The target was an EDD domain protein of the DegV family, from Peptoniphilaceae.

Target sequence: MKKIAIVCDTSADFPREDAEAMGIIYVPFTIDANGNNYIDTYDLDLDSLYKDMKETKEPIRTGCPSPFHYKEAIESADADQCFVVTISSKLSGSHNAAASAIHAVLEEHPDKKIALIDSKSASAGTTNVVTKLYEWIQEGKSFEEIHKAIEDYAEEQRTFFILESMDNLIKNGRIPKLAGKAVNVLNMKPIMKSEHGTIALHQINRGFKKSLMRLADDLIKISKEKSADLITICYSQAEDKAEMLKNRLQEEIENAKILMIQTKGLASAYADYGGIVVAL

Starting minibinder: SKNEVSLQVLILLAWLLEAIYRKKIRAGEKNPKLDTSNMREIYEDFKDEMTEEAKEVIEEVFRLAENGKYEKAKKLAEKRIEKTMKEVEEERRQ

The predicted pose of the binder on its target:
């Protein structure tokens, strides 16, 4: 009976129609690439973003939403109860900005219930958190039941991604210069993972296809161990590769919904051209 | 060239070995025996493109790391990297 709203930053990847049907209120990141600024809305020109990312010699920079933009989004929701979902607090200031906004809203409206949910992930993982919230709201669960369940879900969720290009990791200094050169020269493709909200190396293989198949093997094992019911595959100009992964998973996993979703601007900037992000 | 591939594989494997080692040290293990299985697969993928000298060193690095002798493995790898860098530089002058 009581309306429960969902506000999230653009780390969650949904097609426009799905986000609209779910009533999701987005708060956009910005992206700076090659001297051009992008606002991560559905009007963002992804082809231009990919071109700028390829051409730039500088690190790609992102800007999280401001407390003001979070406050506006929360206030625009016509609801007494609200979940605010962010990208991992260890990857961005978005969580802190949302916390500030929530504090300000609650000073003016102390009777509202607002829960801040750290997805501890990005892209497919943030998307799964929002998907679960929506499903539990539609099932009629209470705000308090959902809040407790979603914090456990976010903590236990596993997120992986495969990068076609190491350029951003090298530009950002996350890999030693010599090691980054070696990875590029040898055509090594890392499988990265979430680890308590941060990014860690899972495995690295020669060639994208080998890493994709090794990731599929690991996902099948994890899914069976967890009895996962939702697997989301987000892809950045890699639909054919994402389809290969989905098909491999469907051969071995019987009781999970497997979604394929094109990345929005923020996830495209992190995963780069050809990247794939998977969460379960 | 075989020296170029050897250099890059040595650098990659040294980086991966250190990452695995540091994770085990943070977990409280002393003198950990390292699982080199992924690194061995990488080595097999490049083995025919490498010099015999690099291959011999890499196999000994794996043996040392697998037997809890990371510091010896590290020093051996670093020494071979330094020599191979000089060999690559010499090739480029020719």
């Amino acid at each position: 009976m009581k309306k429960i709203a969902i506000v999230c930053d653009t780390s969650a990847d949904f097609p426009r129609e799905d986000a609209e049907a779910m009533g999701i209120i987005y708060v956009p990141f910005t992206i700076d690439a090659n001297g051009n600024n992008y606002i991560d809305t559905y009007d963002l020109d992804l082809d231009s973003l990919y071109k700028d990312m390829k051409e730039t010699k500088e690190p790609i920079r992102t800007g999280c939403p401001s407390p003001f933009h979070y406050k506006e989004a929360i206030e625009s929701a016509d609801a007494d109860q609200c979940f605010v979902v962010t990208i991992s607090s260890k990857l961005s200031g978005s969580h802190n900005a949302a916390a500030s906004a929530i504090h300000a809203v609650l000073e003016e409206h102390p009777d509202k219930k607002i829960a801040l949910i750290d997805s501890k992930s990005a892209s497919a993982g943030t998307t799964n958190v929002v998907t679960k919230l929506y499903e539990w709201i539609q099932e009629g669960k209470s705000f308090e039941e959902i809040h407790k369940a979603i914090e456990d879900y976010a903590e236990e969720q596993r997120t992986f991604f495969i990068l076609e290009s190491m350029d951003n990791l090298i530009k950002n200094g996350r890999i030693p210069k010599l090691a980054g050169k070696a990875v590029n020269v040898l055509n090594m493709k890392p499988i990265m993972k979430s680890e308590h909200g941060t990014i860690a190396l899972h495995q690295i293989n020669r060639g994208f296809k080998k890493s994709l198949m090794r990731l599929a093997d690991d996902l099948i094992k994890i899914s069976k161990e967890k009895s996962a019911d939702l697997i989301t595959i987000c892809y950045s100009q890699a639909e054919d590769k994402a389809e290969m992964l989905k098909n491999r998973l469907q051969e071995e996993i019987e009781n999970a919904k497997i979604l394929m979703i094109q990345t929005k601007g923020l996830a495209s900037a992190y995963a780069d051209y050809g990247g794939i992000v998977v969460a379960l | 060239s075989k020296n170029e591939v050897s250099l890059q594989v040595l650098i990659l494997l040294a980086w991966l070995l250190e990452a695995i080692y540091r994770k085990k040290i943070r977990a409280g293990e002393k003198n950990p025996k390292l699982d080199t299985s992924n690194m061995r697969e990488i080595y097999e993928d490049f083995k025919d493109e490498m010099t015999e000298e690099a291959k011999e060193v890499i196999e000994e690095v794996f043996r040392l790391a697998e037997n809890g002798k990371y510091e010896k493995a590290k020093k051996l790898a670093e020494k071979r990297i330094e020599k191979t860098m000089k060999e690559v530089e010499e090739e480029r002058r020719q």

Nothing was measured in a laboratory; every structure and outcome was a computed prediction.

## Candidate 1: M85→R

M85→R, in the binder's fourth helix, left predicted affinity essentially unchanged. Both methionine and arginine only grazed target L178, suggesting that this position contributed little. A close approach between the positive charges of binder R92 and target K181 disappeared without evident benefit. The starting design remained the current lead.

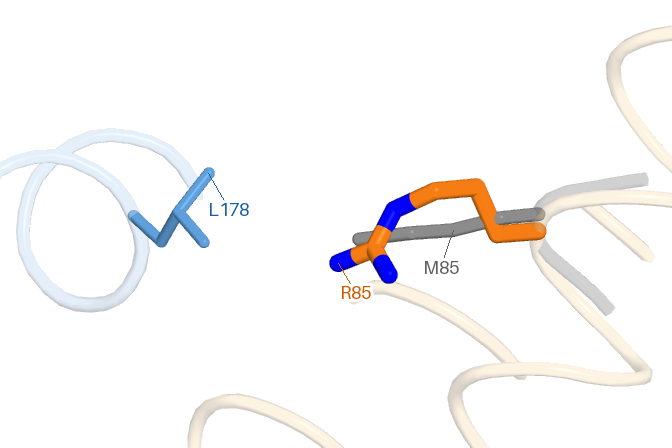
M85→R beside target L178, with the old side chain in gray, the new one in orange and the target in blue. In every panel, a dashed line is a polar contact in that particular model; only those that persist from model to model count as bonds in the text.

## Candidate 2: D45→E

With D45→E set against the current lead, the predicted advantage went to the candidate. In helix 2, aspartate had formed a salt bridge with target K210 and met target R206 through packing and a backbone hydrogen bond. Glutamate, one methylene longer, kept the packing and traded the polar contacts for a salt bridge with R206.

Elsewhere, binder L12 gained contact with target A182, V183 and I204, while binder V9, K23 and E49 each lost an interaction, so the benefit may have reflected a broader adjustment. The mutation was carried forward.

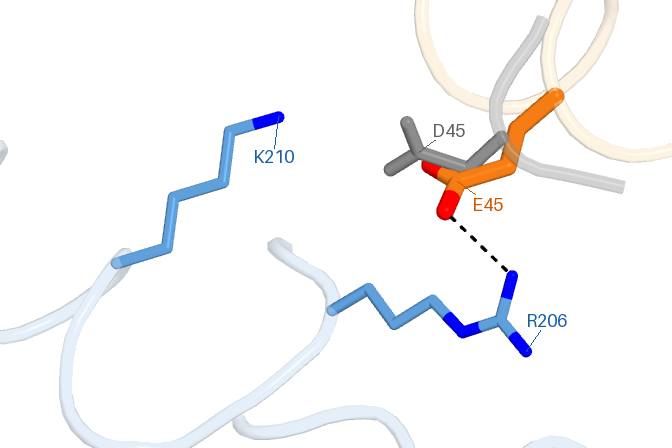
D45→E with target R206 and K210.

## Candidate 3: E45→R

After E45→R, the modelled interface was plausibly far less stable. The binder could no longer be placed reliably on the target. Arginine put a positive charge where glutamate had paired with target R206, making repulsion a likely cause. E45 was retained.

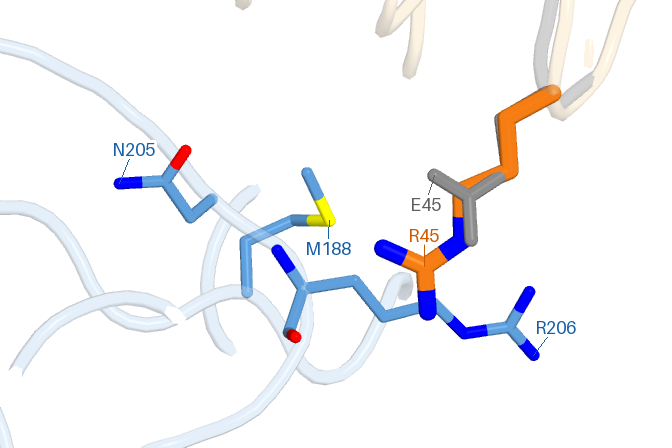
E45→R laid onto the earlier design's pose, near target M188, N205 and R206.

## Candidate 4: E41→R and E45→V

According to the model, E41→R with E45→V likely diminished binding severely. The two glutamates of helix 2 had formed salt bridges with target R214 and R206, respectively. With one charge reversed and the other removed, no dependable binding geometry emerged. Lost charge complementarity was a reasonable explanation, although each mutation's share was unknown. Neither was kept.

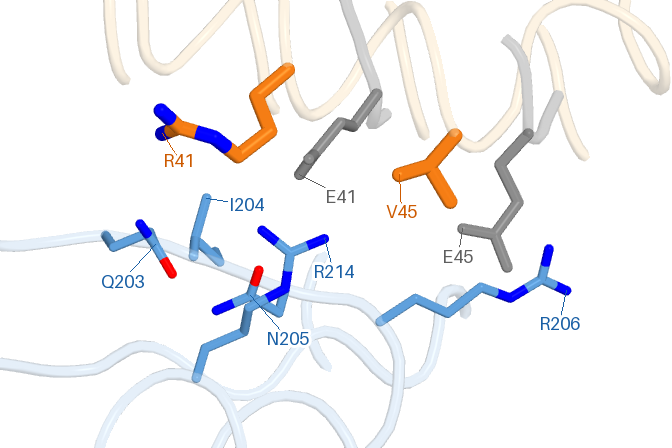
E41→R and E45→V with target Q203, I204, N205, R206 and R214.

## Candidate 5: W15→F and N38→Q

In a word, the prediction for W15→F with N38→Q was worse. Tryptophan in helix 1 had covered a broad hydrophobic patch. The smaller phenylalanine still reached target I175, P176 and A179, but not P190, M192, L201 or I204, and binder L12 also lost packing.

In helix 2, glutamine preserved asparagine's contact with target Q203 and its hydrogen bond to the I204 backbone. This pointed toward the smaller ring as the cause, without isolating it. Both mutations were discarded.

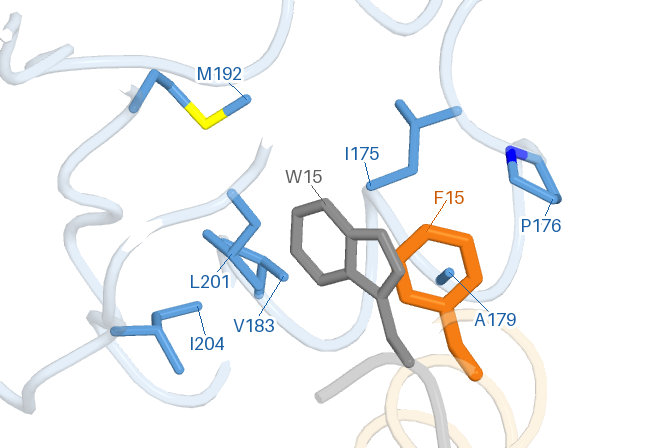
W15→F among target I175, P176, A179, M192, L201 and I204.

## Candidate 6: R22→E and N38→W

Together, R22→E and N38→W sharply lowered predicted affinity. Arginine in helix 1 had only brushed target E195, and glutamate found no lasting partner. Tryptophan lay against target Q203 and I204 but lacked asparagine's hydrogen bond to the backbone, while binder L12 again lost packing. The missing bond, an added negative charge near E195, or both could have been responsible. The current lead stood.

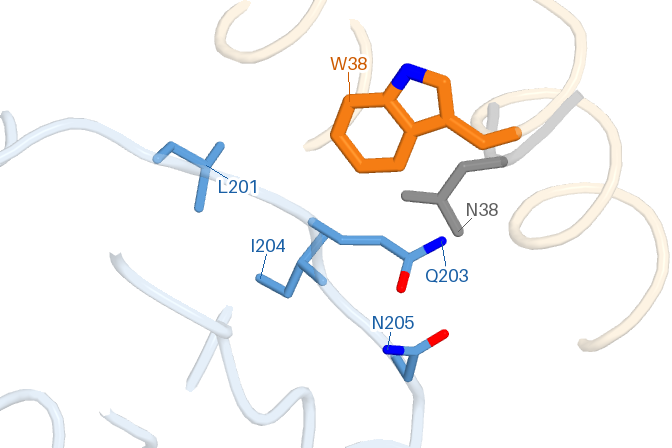
N38→W with target L201, Q203, I204 and N205.

## Candidate 7: E45→T

Between E45→T and the current lead, predicted binding favored the lead by a wide margin. Short, neutral threonine lost the salt bridge to target R206 and scarcely reached that residue. Binder L12 and W15 also shed some contacts. Since removing the charge was damaging even without reversing it, the position appeared to need an acid, and glutamate stayed.

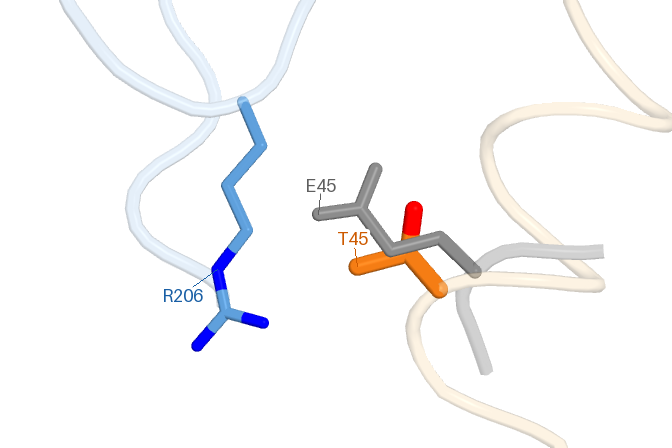
E45→T beside target R206.

## Candidate 8: K23→E and R26→Y

The computed interface after K23→E and R26→Y, both in helix 1, was plausibly more stable. Lysine had stood close to the similarly charged target K193, and glutamate turned that encounter into a salt bridge. Tyrosine gave up arginine's salt bridge to target E195 but still rested against E195 and H196. Replacing repulsion with attraction offered the simplest explanation, though neither mutation was tested alone. This candidate became the current lead.

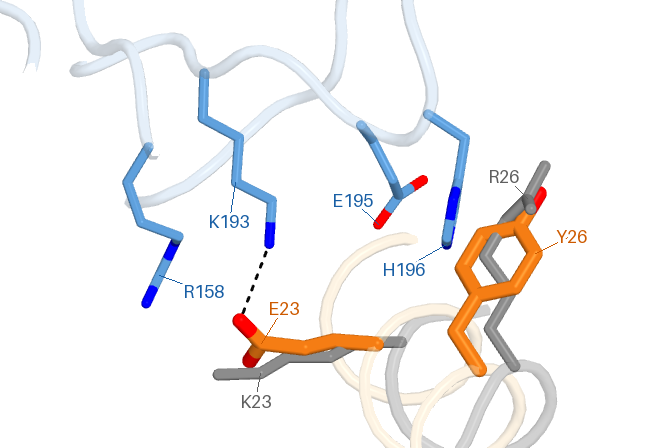
K23→E and R26→Y with target R158, K193, E195 and H196.

## Candidate 9: L12→Y

The model indicated that L12→Y likely weakened binding greatly. Leucine in helix 1 had nestled among target A182, V183, L186, M188 and I204. Tyrosine exchanged V183 and L186 for P190 and L201, and the binder shifted, drawing its W15 and L16 away from target I204. The larger ring with its polar hydroxyl apparently did not fit the space that leucine filled. L12 was retained.

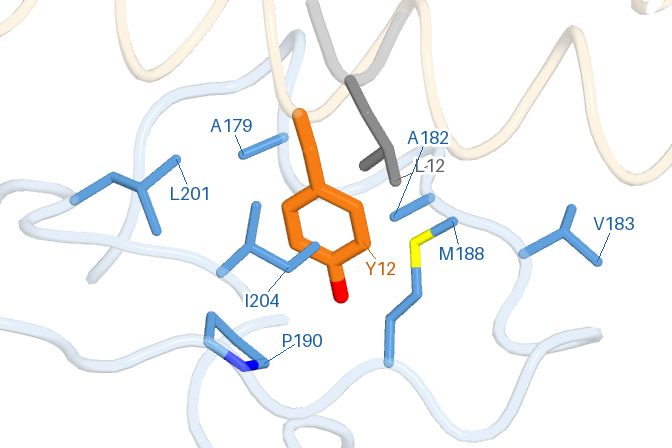
L12→Y among target A182, V183, M188, P190, L201 and I204.

## Candidate 10: N38→K and F46→Q

Summed up briefly, N38→K with F46→Q was predicted to be far worse. No reliable placement of the binder was found. Asparagine had hydrogen-bonded to the backbone of target I204, while phenylalanine, farther along helix 2, had covered target L186, M188 and R206. Lysine may have been unwelcome near the target's arginines, and polar glutamine may have been a poor substitute for the ring. Both were dropped, their effects unresolved.

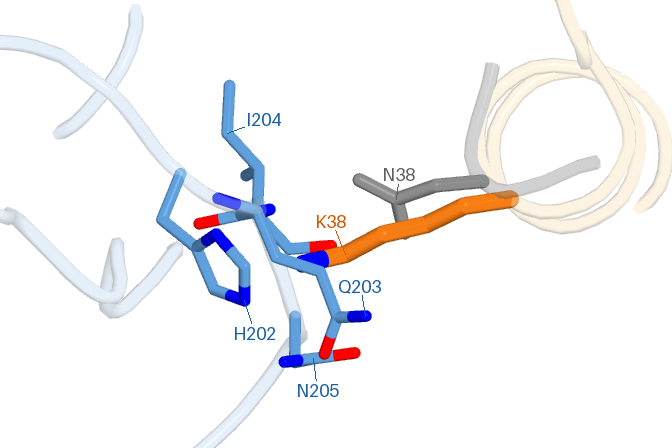
N38→K laid onto the earlier design's pose, beside target H202, Q203, I204 and N205.

## Candidate 11: R22→K and Y26→F

R22→K with Y26→F kept predicted affinity about the same. In the current lead, binder R22 formed a salt bridge with target E195, which lysine only skimmed. Phenylalanine preserved tyrosine's packing against target E195 and H196. Neither the bridge nor the hydroxyl seemed essential, unless opposing effects had cancelled. The current lead was unchanged.

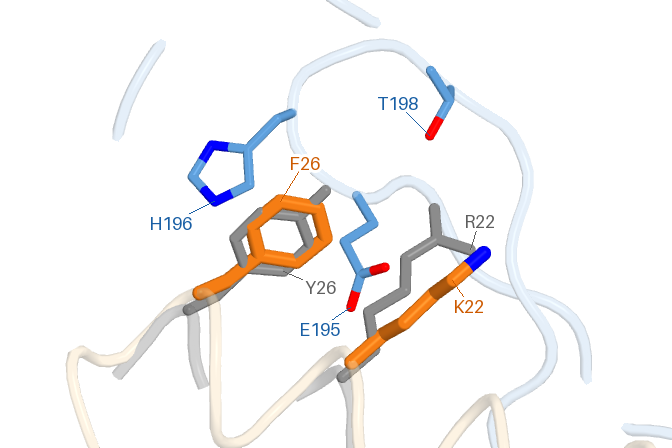
R22→K and Y26→F with target E195, H196 and T198.

## Candidate 12: N38→Y

Against N38→Y, the current lead held the advantage in predicted binding. Tyrosine kept contact with target Q203 and reached R214, but forfeited the hydrogen bond to the backbone of I204, in a target strand. This single mutation suggested that aromatic packing could not replace a well-placed amide, so N38 stayed.

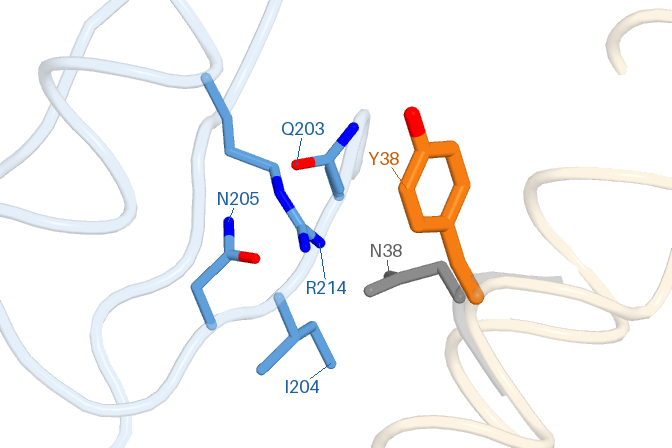
N38→Y with target Q203, I204, N205 and R214.

## Candidate 13: I11→Y and F46→W

With I11→Y and F46→W, the modelled interface was plausibly as stable as before. In helix 1, tyrosine retained isoleucine's contacts with target L178 and A182 but lost A179. Tryptophan retained target L186 and R206 but lost M188, and binder L16 parted from target I204. The larger rings may have covered enough nonpolar surface to compensate. Neither was adopted.

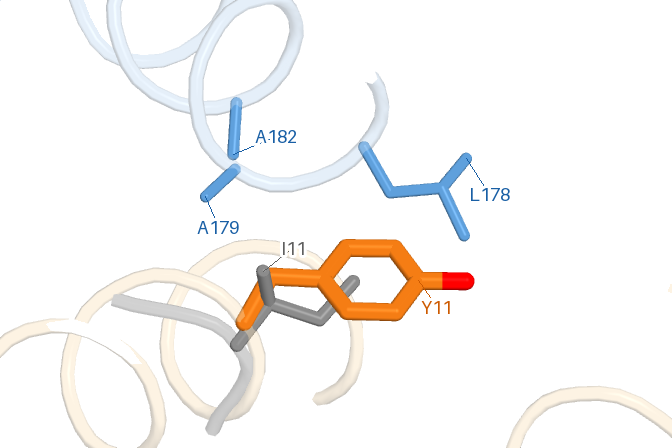
I11→Y beside target L178, A179 and A182.

## Candidate 14: I11→L and E45→D

By the model's account, I11→L with E45→D likely had little effect on binding. Leucine kept target L178 and A182 but lost A179. Aspartate lost glutamate's salt bridge and made only glancing contact with target R206.

The contacts did not explain the tie, given glutamate's earlier advantage. Aspartate's negative charge, which threonine lacked, may still have helped at a distance, but the accompanying mutation and the changed lead clouded the comparison. Neither mutation was carried forward.

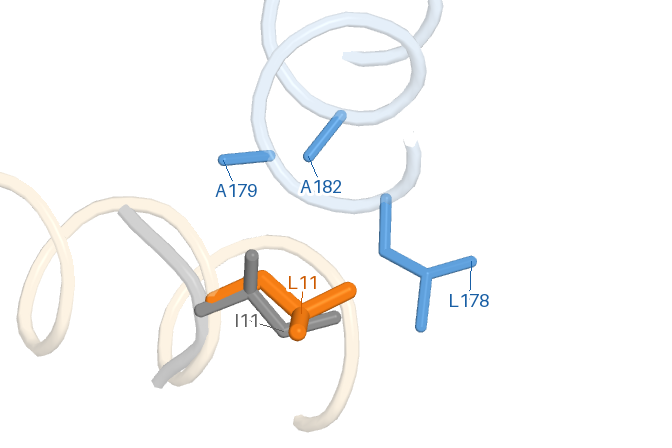
I11→L beside target L178, A179 and A182.

## Candidate 15: Y26→M

In one word, the predicted effect of Y26→M was neutral. Methionine lay against target E195 and H196 as tyrosine had, suggesting that this contact did not require an aromatic ring. The current lead stayed in place.

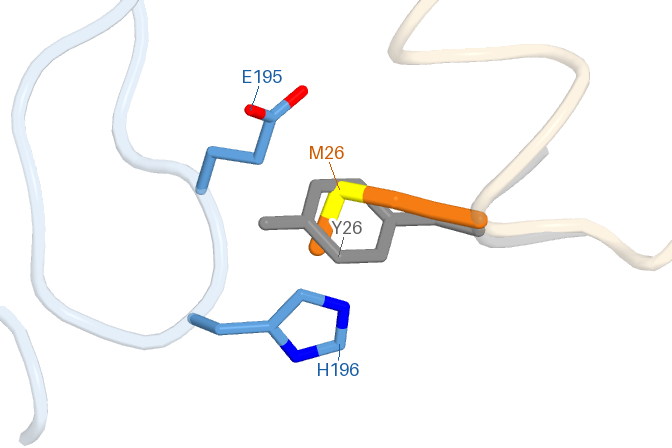
Y26→M with target E195 and H196.

## The final design and the target's preferences

The best design was candidate 8, which carried D45→E, K23→E and R26→Y. Its interface was confidently modelled, and it was predicted to bind far better than the starting design.

Final sequence: SKNEVSLQVLILLAWLLEAIYREKIYAGEKNPKLDTSNMREIYEEFKDEMTEEAKEVIEEVFRLAENGKYEKAKKLAEKRIEKTMKEVEEERRQ

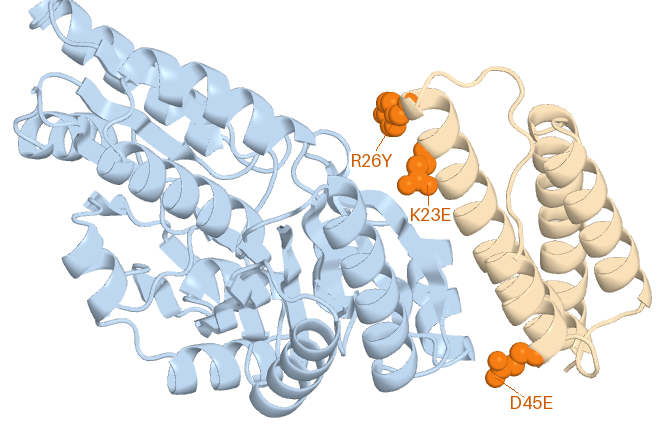
The final complex, with the target in pale blue, the binder in pale orange and the side chains that differ from the start as orange spheres.

The predictions favored a hydrophobic center built on binder L12 and W15, with leucine fitted against target A182, V183, L186, M188 and I204, and a large ring spanning from target I175 to L201 and I204. Binder positions 11 and 46 flanked this center and tolerated other large, mostly nonpolar side chains, as did position 26 at the edge. Binder Q8, L16, A19 and I42 added packing but were never varied.

Around the center, the predictions favored binder N38 for its hydrogen bond to the target backbone, and acids facing the target's basic residues: binder E45 with target R206, E23 with K193, and E41 with R214. The evidence was clearest at 45, since the other two changed only in paired mutations. The changes to avoid were a neutral or positive residue at 45, tyrosine at 12, a bulky aromatic at 38 and, less certainly, a smaller ring at 15 or a polar residue at 46.